# Design review: an antibody Fv against a transposase zinc-ribbon protein

The target was a bacterial transposase zinc-ribbon domain-containing protein, or possibly one domain of it. Its binding site lay almost entirely in loops, around two pairs of cysteines.

Target sequence: MSLVRENLLSRLNYTPYCGGECCKVMPRTSFNGSQFQCSSCGWVSRFEPEFIETYISRQEQLRKEQE

Starting Fv, heavy and light variable domains: VH: EVQLVESGGGLVQPGGSLRLSCAASGFPFSKFNMNWVRQAPGKGLEWVGEILPKAYSSTTHYAESVKGRFTISRDDSKNSLYLQMNSLKTEDTAVYYCARLSVGPYYINGKYINDAPWGQGTTVTVSS VL: DIVMTQTPLSLSVTPGQPASISCKSSQSVVRGGGYTHLNWVLQKPGQSPQRLIYEVSERDSGVPDRFSGSGSGTDFTLKISRVEAEDVGVYYCMQQLGDTTFGQGTKLEIK

This is the structural model for those sequences.
């Protein structure tokens, strides 16, 4: 499992950087409910659906742990 | 259908100039980096340069072998990419391709875009 | 510039046999945040180049599953599990972390 995937599952509100080559400053993406999307250039991530389900679960768990 | 069509190739003497054009269709041209790639006879692919979208100030980057001699420009109103070649050398002899080398996928204006089209190429011959 | 080095530069393969092409970069081609800007491009005889694989291992639409990409950091591999006659051409790895650079190409021929 890559470092990016590990951080996605262990850090609250973590998102990957934009992978688009025209986005030189590498902004963070936003989660759109199914994938991570760059508002600057339109780049979209391609995580497996089951990984996205796990991400959603882990983010909810992490939110509860922070209360 | 996505298309990239190069034109403007020909025979030119060393020290001369030539301007290549690439007409794009079937995708939101103004949103993407565009590239020139060349291939000398019997040789591999060599990146020539790129131009970024207007949103990124249409910034250009060039391979060291052409820097200072070649200029890339774009006209988004015409969906067109250009390569101005000056001070041409025999080693510039190649097929020149227009390409969208984007590493997607992208979601733009409600459309999912994940192809990387190349044109058919236009031949430049620099010879005495 | 990031130098991309392919081995072998030429391959002659009996139909139905596997093929493997190595690509090594002079420095990491992983973008900050973990995205790896490594693609494979195929140029069939008499044709324009076409992308085959992007982000190390993602096959483009219409690419048969006998093609697979793998690797990380600086060391990448394209494998063809069973070579067919239509697979002839020149294979290039390319990176886009910096200014785009291509490997030298690997010419695949049928024995």
């Amino acid at each position: 499992m890559s470092l990016v995937r590990e951080n996605l599952l262990s850090r609250l509100n973590y998102t990957p950087y934009c992978g688009g080559e025209c986005c030189k400053v590498m902004p963070r993406t936003s989660f759109n409910g199914s994938q991570f999307q760059c508002s600057s250039c339109g780049w979209v991530s391609r995580f497996e659906p089951e990984f996205i389900e796990t991400y959603i679960s882990r983010q909810e768990q992490l939110r509860k742990e922070q209360e | 259908e996505v298309q990239l069509v190069e034109s403007g190739g020909g025979l030119v003497q060393p020290g001369g100039s030539l301007r290549l054009s690439c007409a794009a269709s079937g995708f939101p041209f103004s949103k993407f980096n565009m590239n020139w790639v060349r291939q000398a006879p019997g040789k591999g692919l060599e990146w020539v340069g790129e131009i970024l979208p207007k949103a990124y100030s249409s910034t250009t980057h060039y391979a060291e072998s052409v820097k200072g001699r070649f200029t890339i420009s774009r006209d988004d109103s015409k969906n067109s990419l250009y390569l101005q070649m000056n001070s041409l050398k025999t080693e510039d002899t190649a097929v020149y391709y227009c390409a969208r080398l984007s590493v997607g996928p992208y979601y733009i204006n409600g459309k999912y875009i994940n192809d990387a089209p190349w044109g058919q190429g236009t031949t430049v011959t620099v010879s005495s | 510039d990031i130098v991309m080095t392919q081995t072998p530069l030429s391959l002659s393969v009996t139909p139905g046999q596997p093929a493997s092409i190595s690509c090594k970069s002079s420095q990491s081609v992983v973008r900050g945040g973990g995205y790896t800007h490594l693609n494979w491009v195929l140029q069939k005889p008499g044709q324009s180049p076409q992308r085959l694989i992007y982000e190390v291992s993602e096959r483009d639409s219409g690419v048969p599953d006998r093609f697979s990409g793998s690797g990380s950091g600086t060391d990448f591999t394209l494998k063809i599990s069973r070579v067919e006659a239509e697979d002839v051409g020149v294979y290039y790895c390319m990176q886009q972390l910096g200014d785009t650079t291509f490997g030298q190409g690997t010419k695949l021929e049928i024995k």

Residues were numbered sequentially along each chain, not by an antibody convention. Every structure, and every judgment that binding rose, fell or held, came from computation rather than measurement. Each variant was made from and compared with the working design, the best one up to that point.

## 1. Heavy Ser102Tyr

With heavy Ser102Tyr, predicted binding weakened sharply. This CDR-H3 serine had only grazed target Glu21, and the variant could not be placed reliably on the target. The position may have lacked room for an aromatic ring.

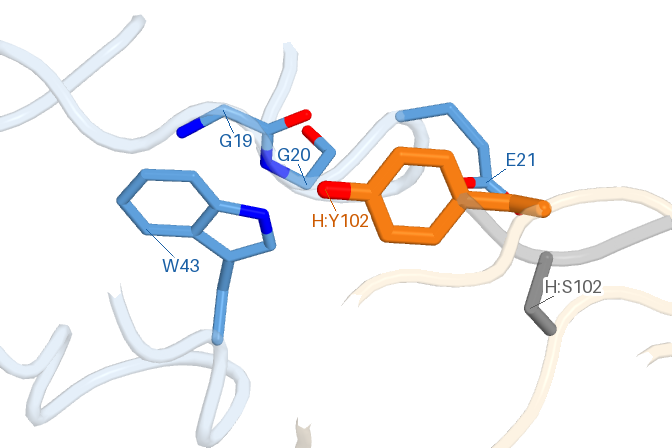
Heavy Ser102Tyr is overlaid on the earlier pose (old side chain gray, new orange), with target Gly19, Gly20, Glu21 and Trp43 in blue. Throughout, dashed lines are the polar contacts of just the one model drawn; the description keeps to bonds found in a majority of the models.

## 2. Heavy Tyr106Ser

Introduced into the working design, heavy Tyr106Ser produced a large loss in predicted binding. In CDR-H3, the tyrosine had hydrogen-bonded to target Glu21 and rested against Cys41, Gly42 and Trp43. No dependable pose emerged with serine, which kept a hydroxyl but probably lacked the reach and surface to replace the ring.

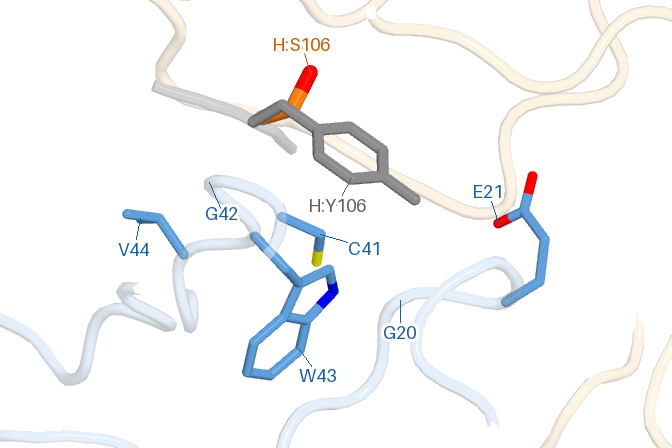
Heavy Tyr106Ser is overlaid on the earlier pose beside target Glu21, Cys41, Gly42 and Trp43.

## 3. Heavy Tyr107Asp

When heavy Tyr107Asp was assessed, the binder was predicted to fall far short of the working design. This CDR-H3 tyrosine had leaned on target Gln37 while its backbone hydrogen-bonded to that of Gly42. The variant's placement was uncertain. Aspartate could in principle keep the backbone bond, so lost packing or the new charge was the likelier cause.

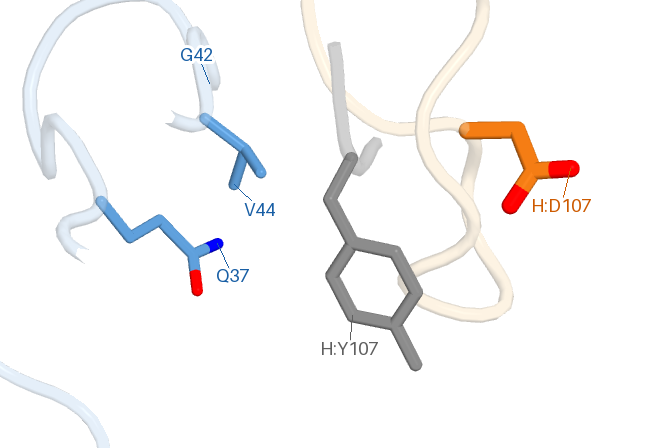
Heavy Tyr107Asp is overlaid on the earlier pose beside target Gln37, Gly42 and Val44.

## 4. Heavy Gly104Asn

Built from the working design, the heavy Gly104Asn variant was predicted to be much the weaker binder. The CDR-H3 glycine had just brushed target Trp43, and the variant had no trustworthy pose. The loop may have needed a backbone shape or close approach that a side chain would hinder.

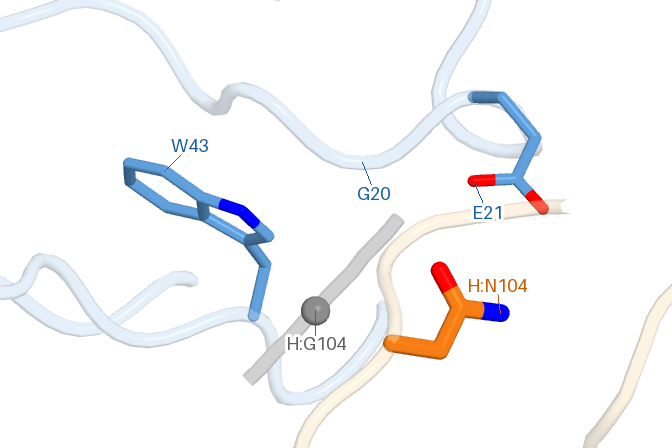
Heavy Gly104Asn is overlaid on the earlier pose beside target Gly20, Glu21 and Trp43.

## 5. Heavy Tyr56Trp

In the presence of heavy Tyr56Trp, modelled binding appeared diminished. This CDR-H2 tyrosine had lain against target Cys22 and Cys23. Tryptophan's fused rings may have been too bulky there, though the pose was too uncertain to confirm it.

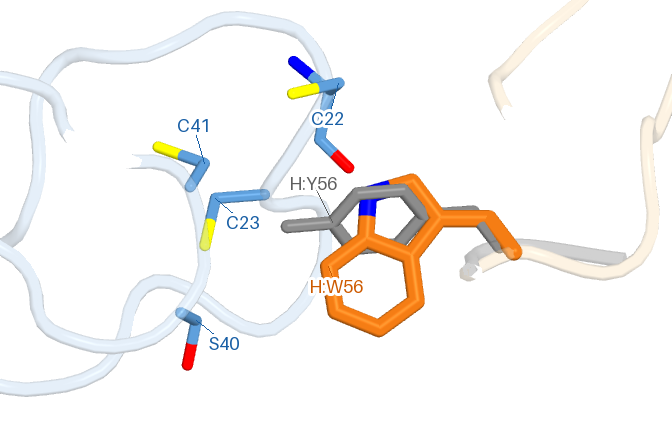
Heavy Tyr56Trp is overlaid on the earlier pose beside target Cys22, Cys23, Ser40 and Cys41.

## 6. Heavy Tyr107Arg and heavy Asn109Asp

With heavy Tyr107Arg and Asn109Asp together in CDR-H3, predicted binding fell steeply. The tyrosine had engaged target Gln37 and Gly42, whereas the asparagine had made no lasting contact. The pair gave no reliable pose. The result fitted a dislike of charge at heavy position 107, but neither replacement could be blamed alone.

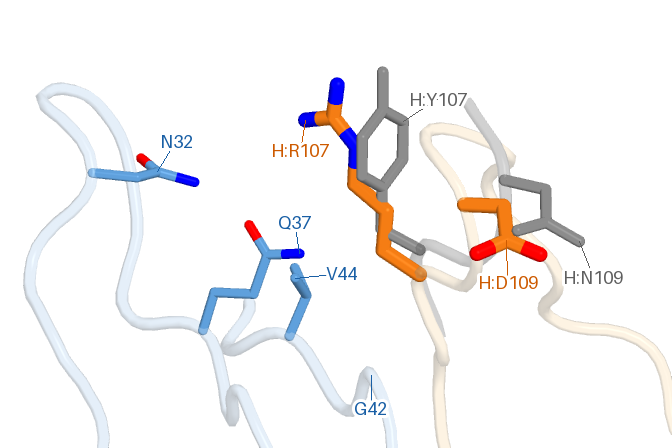
Heavy Tyr107Arg and Asn109Asp are overlaid on the earlier pose beside target Asn32, Gln37, Gly42 and Val44.

## 7. Heavy Asn33Met

Placed in the working design, heavy Asn33Met caused a large drop in computed binding. The CDR-H1 asparagine had sat against target Cys22. Methionine's longer side chain may have crowded that spot, although its contacts could not be established.

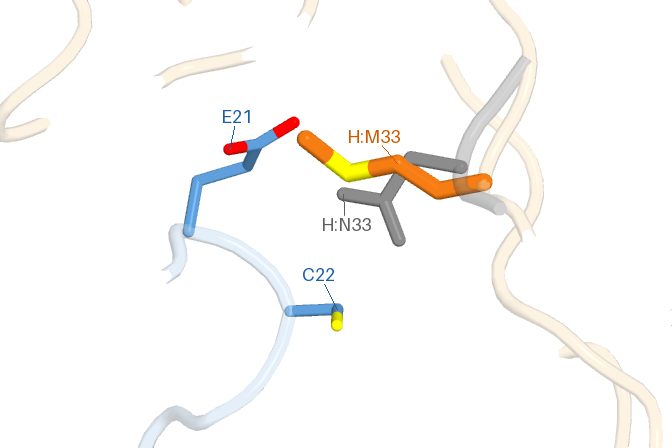
Heavy Asn33Met is overlaid on the earlier pose beside target Glu21 and Cys22.

## 8. Light Glu58Asp

On assessment of light Glu58Asp, the binder was predicted to outperform the working design. The CDR-L2 glutamate had scarcely met target Arg46, but aspartate formed a salt bridge with it. Since the charge was unchanged, the shorter side chain presumably positioned its carboxylate better. Heavy Tyr107 also gained a hydrogen bond from its backbone to target Gln37, while heavy Tyr112 lost its bond to target Arg46. The replacement was carried forward.

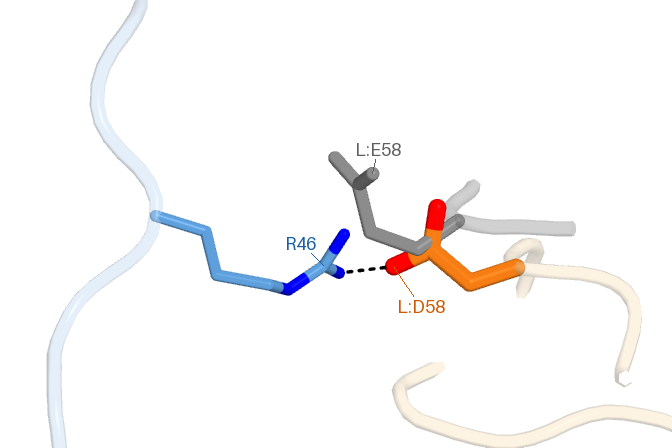
Light Glu58Asp is shown with target Arg46.

## 9. Heavy Tyr106Val

The heavy Tyr106Val variant, made from the updated working design, was by far the weaker binder in prediction. It removed the side chain that had bonded to target Glu21 and covered Cys41, Gly42 and Trp43, and it found no convincing pose. Alongside the serine result, this suggested that neither a small hydrophobic group nor a small polar one could stand in for tyrosine.

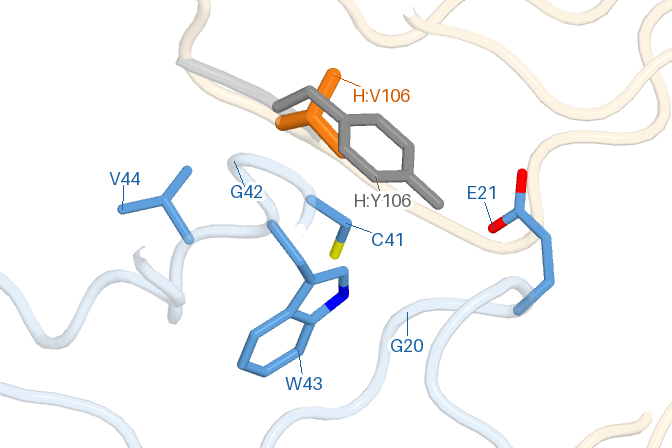
Heavy Tyr106Val is overlaid on the earlier pose beside target Glu21, Cys41, Gly42 and Trp43.

## 10. Heavy Pro105Leu

In the presence of heavy Pro105Leu, predicted binding appeared enhanced. Both residues, in CDR-H3, made a backbone-to-backbone hydrogen bond with target Val44 and nestled against Val44 and Arg46. Elsewhere, heavy Tyr107 lost contact with target Val44, and light Arg31 lost its bond to the target Cys18 backbone. The contacts therefore did not explain the gain, though leucine may have fitted the surface better or eased proline's backbone constraint. It joined the working design.

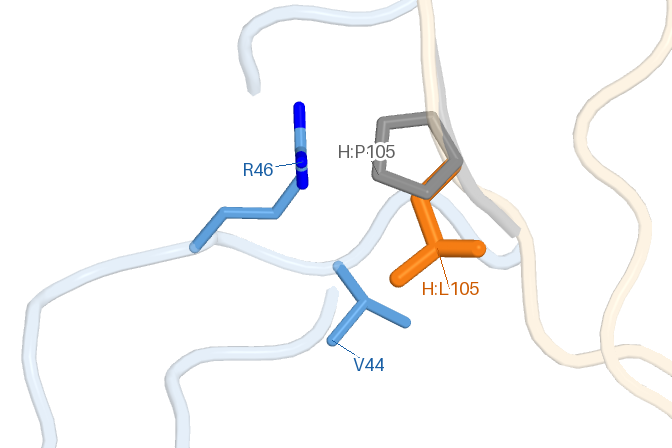
Heavy Pro105Leu is shown with target Val44 and Arg46.

## 11. Heavy Tyr106Trp and light Gly33Tyr

With heavy Tyr106Trp and light Gly33Tyr, computed binding weakened greatly. Heavy Tyr106 had been resting on target Cys41, Gly42 and Trp43, while the CDR-L1 glycine had lightly touched target Val4 and Tyr17. The variant could not be positioned with confidence. Both replacements added bulk, and either could have caused crowding.

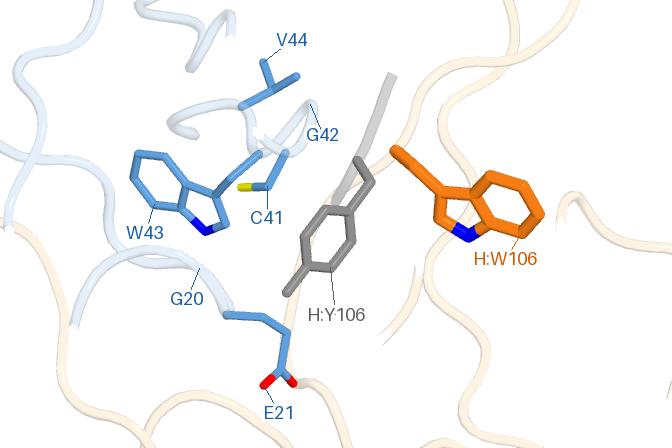
Heavy Tyr106Trp is overlaid on the earlier pose beside target Glu21, Cys41, Gly42 and Trp43.

## 12. Light Arg31Phe

Introduced into the working design, light Arg31Phe brought a severe loss in predicted binding. This CDR-L1 arginine had hydrogen-bonded to the backbone of target Gly20 and contacted Cys23. No reliable pose remained. Phenylalanine's side chain cannot donate hydrogen bonds to backbone carbonyls, which plausibly accounted for the loss.

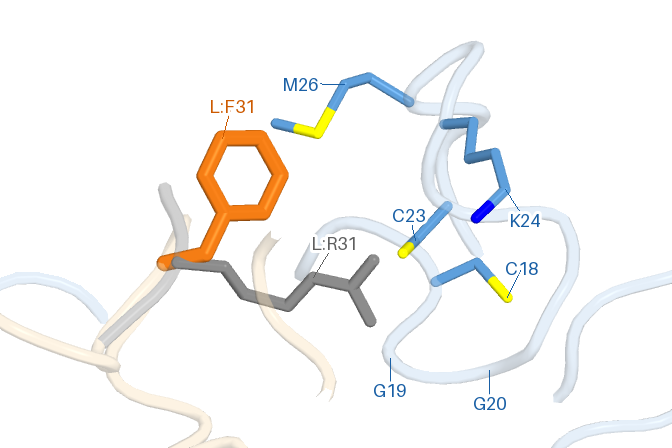
Light Arg31Phe is overlaid on the earlier pose beside target Cys18, Gly20, Cys23 and Met26.

## 13. Heavy Pro53Asn

When heavy Pro53Asn was assessed, the binder surpassed the working design in predicted binding. The CDR-H2 proline had made no consistent contact, and asparagine only skimmed target Cys22, Ser40 and Cys41. Farther away, heavy Tyr107 regained target Val44, light Arg31 recovered its bond to the target Cys18 backbone, and light Tyr35 gained one to the target Tyr17 backbone. Heavy Asn33 lost contact with target Glu21. The benefit may have been indirect, with a less constrained loop letting the Fv settle differently. The replacement was kept.

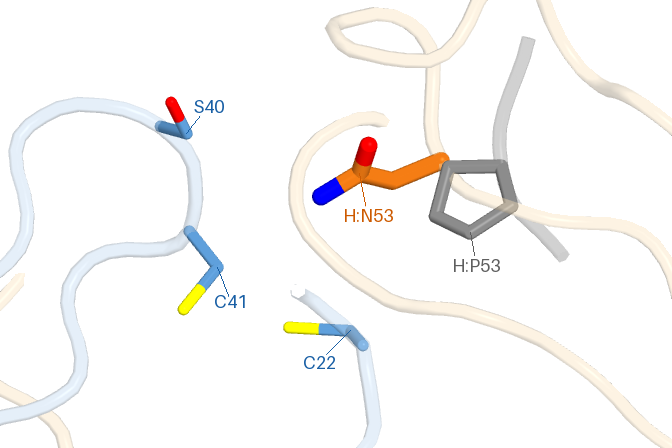
Heavy Pro53Asn is shown with target Cys22, Ser40 and Cys41.

## 14. Heavy Tyr56His

Built from the working design, the heavy Tyr56His variant was predicted to bind neither more strongly nor more weakly. Tyrosine had by then contacted target Cys23, Val25 and Ser40, whereas histidine met Cys22 and Val25. Heavy Asn33 shifted from target Cys22 to Glu21, and heavy Leu52 lost target Lys24. Light Arg31 traded its bond to target Cys18 for packing against Cys23 and Lys24. These changes apparently balanced, suggesting that a single ring fitted where tryptophan had fitted less well. Tyrosine stayed.

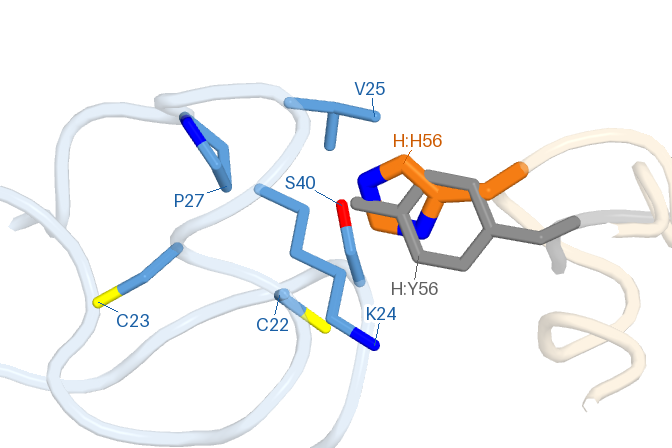
Heavy Tyr56His is shown with target Cys22, Cys23, Val25 and Ser40.

## 15. Heavy Asn33Ala and heavy Tyr107Leu

In the presence of heavy Asn33Ala and Tyr107Leu, modelled binding appeared stronger. Alanine only grazed target Cys22, against which asparagine had packed. Leucine preserved the tyrosine's backbone hydrogen bonds to target Gln37 and Gly42 and its contact with Val44, so these did not require an aromatic ring. Heavy Asn53 gained a hydrogen bond to the target Ser40 backbone, perhaps because the smaller alanine let CDR-H2 approach. Neither replacement was tested alone, and both were carried forward.

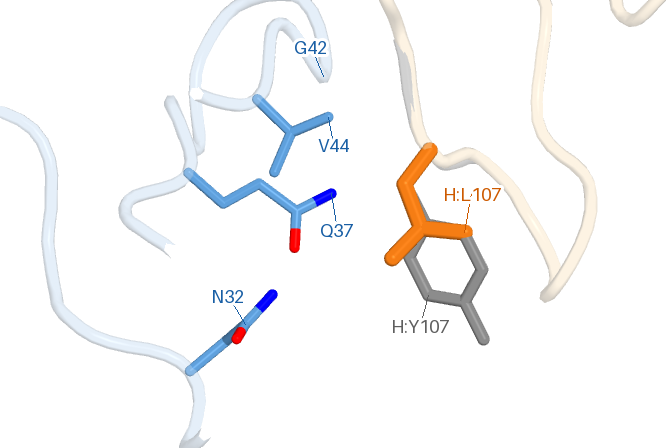
Heavy Tyr107Leu is shown with target Asn32, Gln37, Gly42 and Val44.

## 16. Heavy Val103Lys

With heavy Val103Lys, predicted binding dropped markedly. The backbone of this CDR-H3 valine had hydrogen-bonded to target Glu21. Lysine instead lay against target Gly20, with its backbone bonded to Trp43, and formed no salt bridge with Glu21. Heavy Asn53 and light Arg31 lost their bonds to target Ser40 and Cys18, respectively, and heavy Leu107 came away from target Val44. The long, charged side chain seemed to disturb the wider interface, and valine was retained.

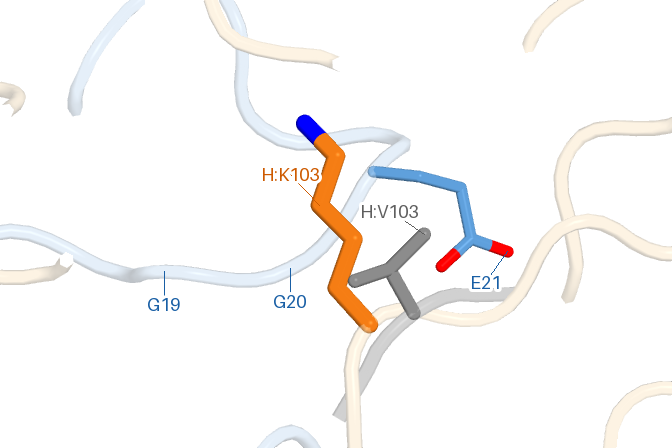
Heavy Val103Lys is shown with target Gly19, Gly20 and Glu21.

## The best design

The best design combined light Glu58Asp with heavy Asn33Ala, Pro53Asn, Pro105Leu and Tyr107Leu. It was predicted to bind far better than the starting Fv, and its interface was modelled with confidence.

Final sequence: VH: EVQLVESGGGLVQPGGSLRLSCAASGFPFSKFAMNWVRQAPGKGLEWVGEILNKAYSSTTHYAESVKGRFTISRDDSKNSLYLQMNSLKTEDTAVYYCARLSVGLYLINGKYINDAPWGQGTTVTVSS VL: DIVMTQTPLSLSVTPGQPASISCKSSQSVVRGGGYTHLNWVLQKPGQSPQRLIYEVSDRDSGVPDRFSGSGSGTDFTLKISRVEAEDVGVYYCMQQLGDTTFGQGTKLEIK

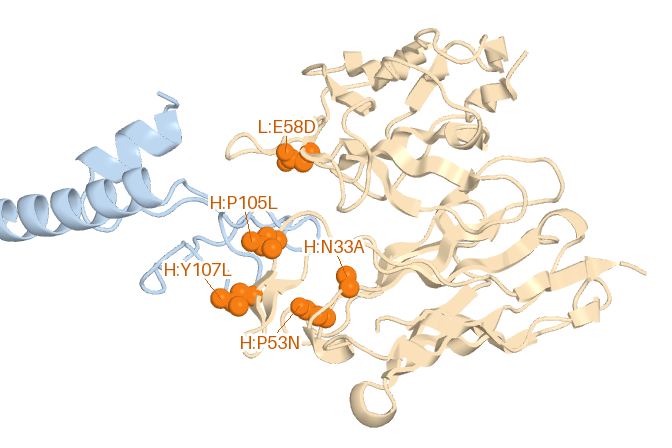
The final complex is shown with the target pale blue, the binder pale orange and the side chains that differ from the start as orange spheres.

## What this target wanted from a binder

The predictions favored a heavy CDR-H3 that gripped the target largely through its own backbone: heavy Val103 to target Glu21, heavy Leu105 to target Val44, and heavy Leu107 to target Gln37 and Gly42. Within that loop, they preferred small residues at 102 and 104, valine over lysine at 103, leucine over proline at 105 and an uncharged, hydrophobic side chain at 107. Heavy Tyr106 supplied both a ring for target Cys41 to Trp43 and a hydroxyl for target Glu21, and no variant lacking it came close.

On the light chain, the predictions favored a hydrogen-bond donor, Arg31, against the backbone of the target's Cys18 to Cys23 loop, and a short acid, Asp58, opposite target Arg46. Light Tyr35, His37 and Tyr54 also hydrogen-bonded to the target but were never varied. Near target Cys22 and Ser40, the preferred heavy residues were asparagine at 53, a single aromatic ring at 56 and, on the evidence of a paired replacement, alanine at 33.

The changes to avoid, by these predictions, were added bulk at heavy 33, 56, 102 or 104, charge at heavy 103 or 107, and the loss of heavy Tyr106 or light Arg31.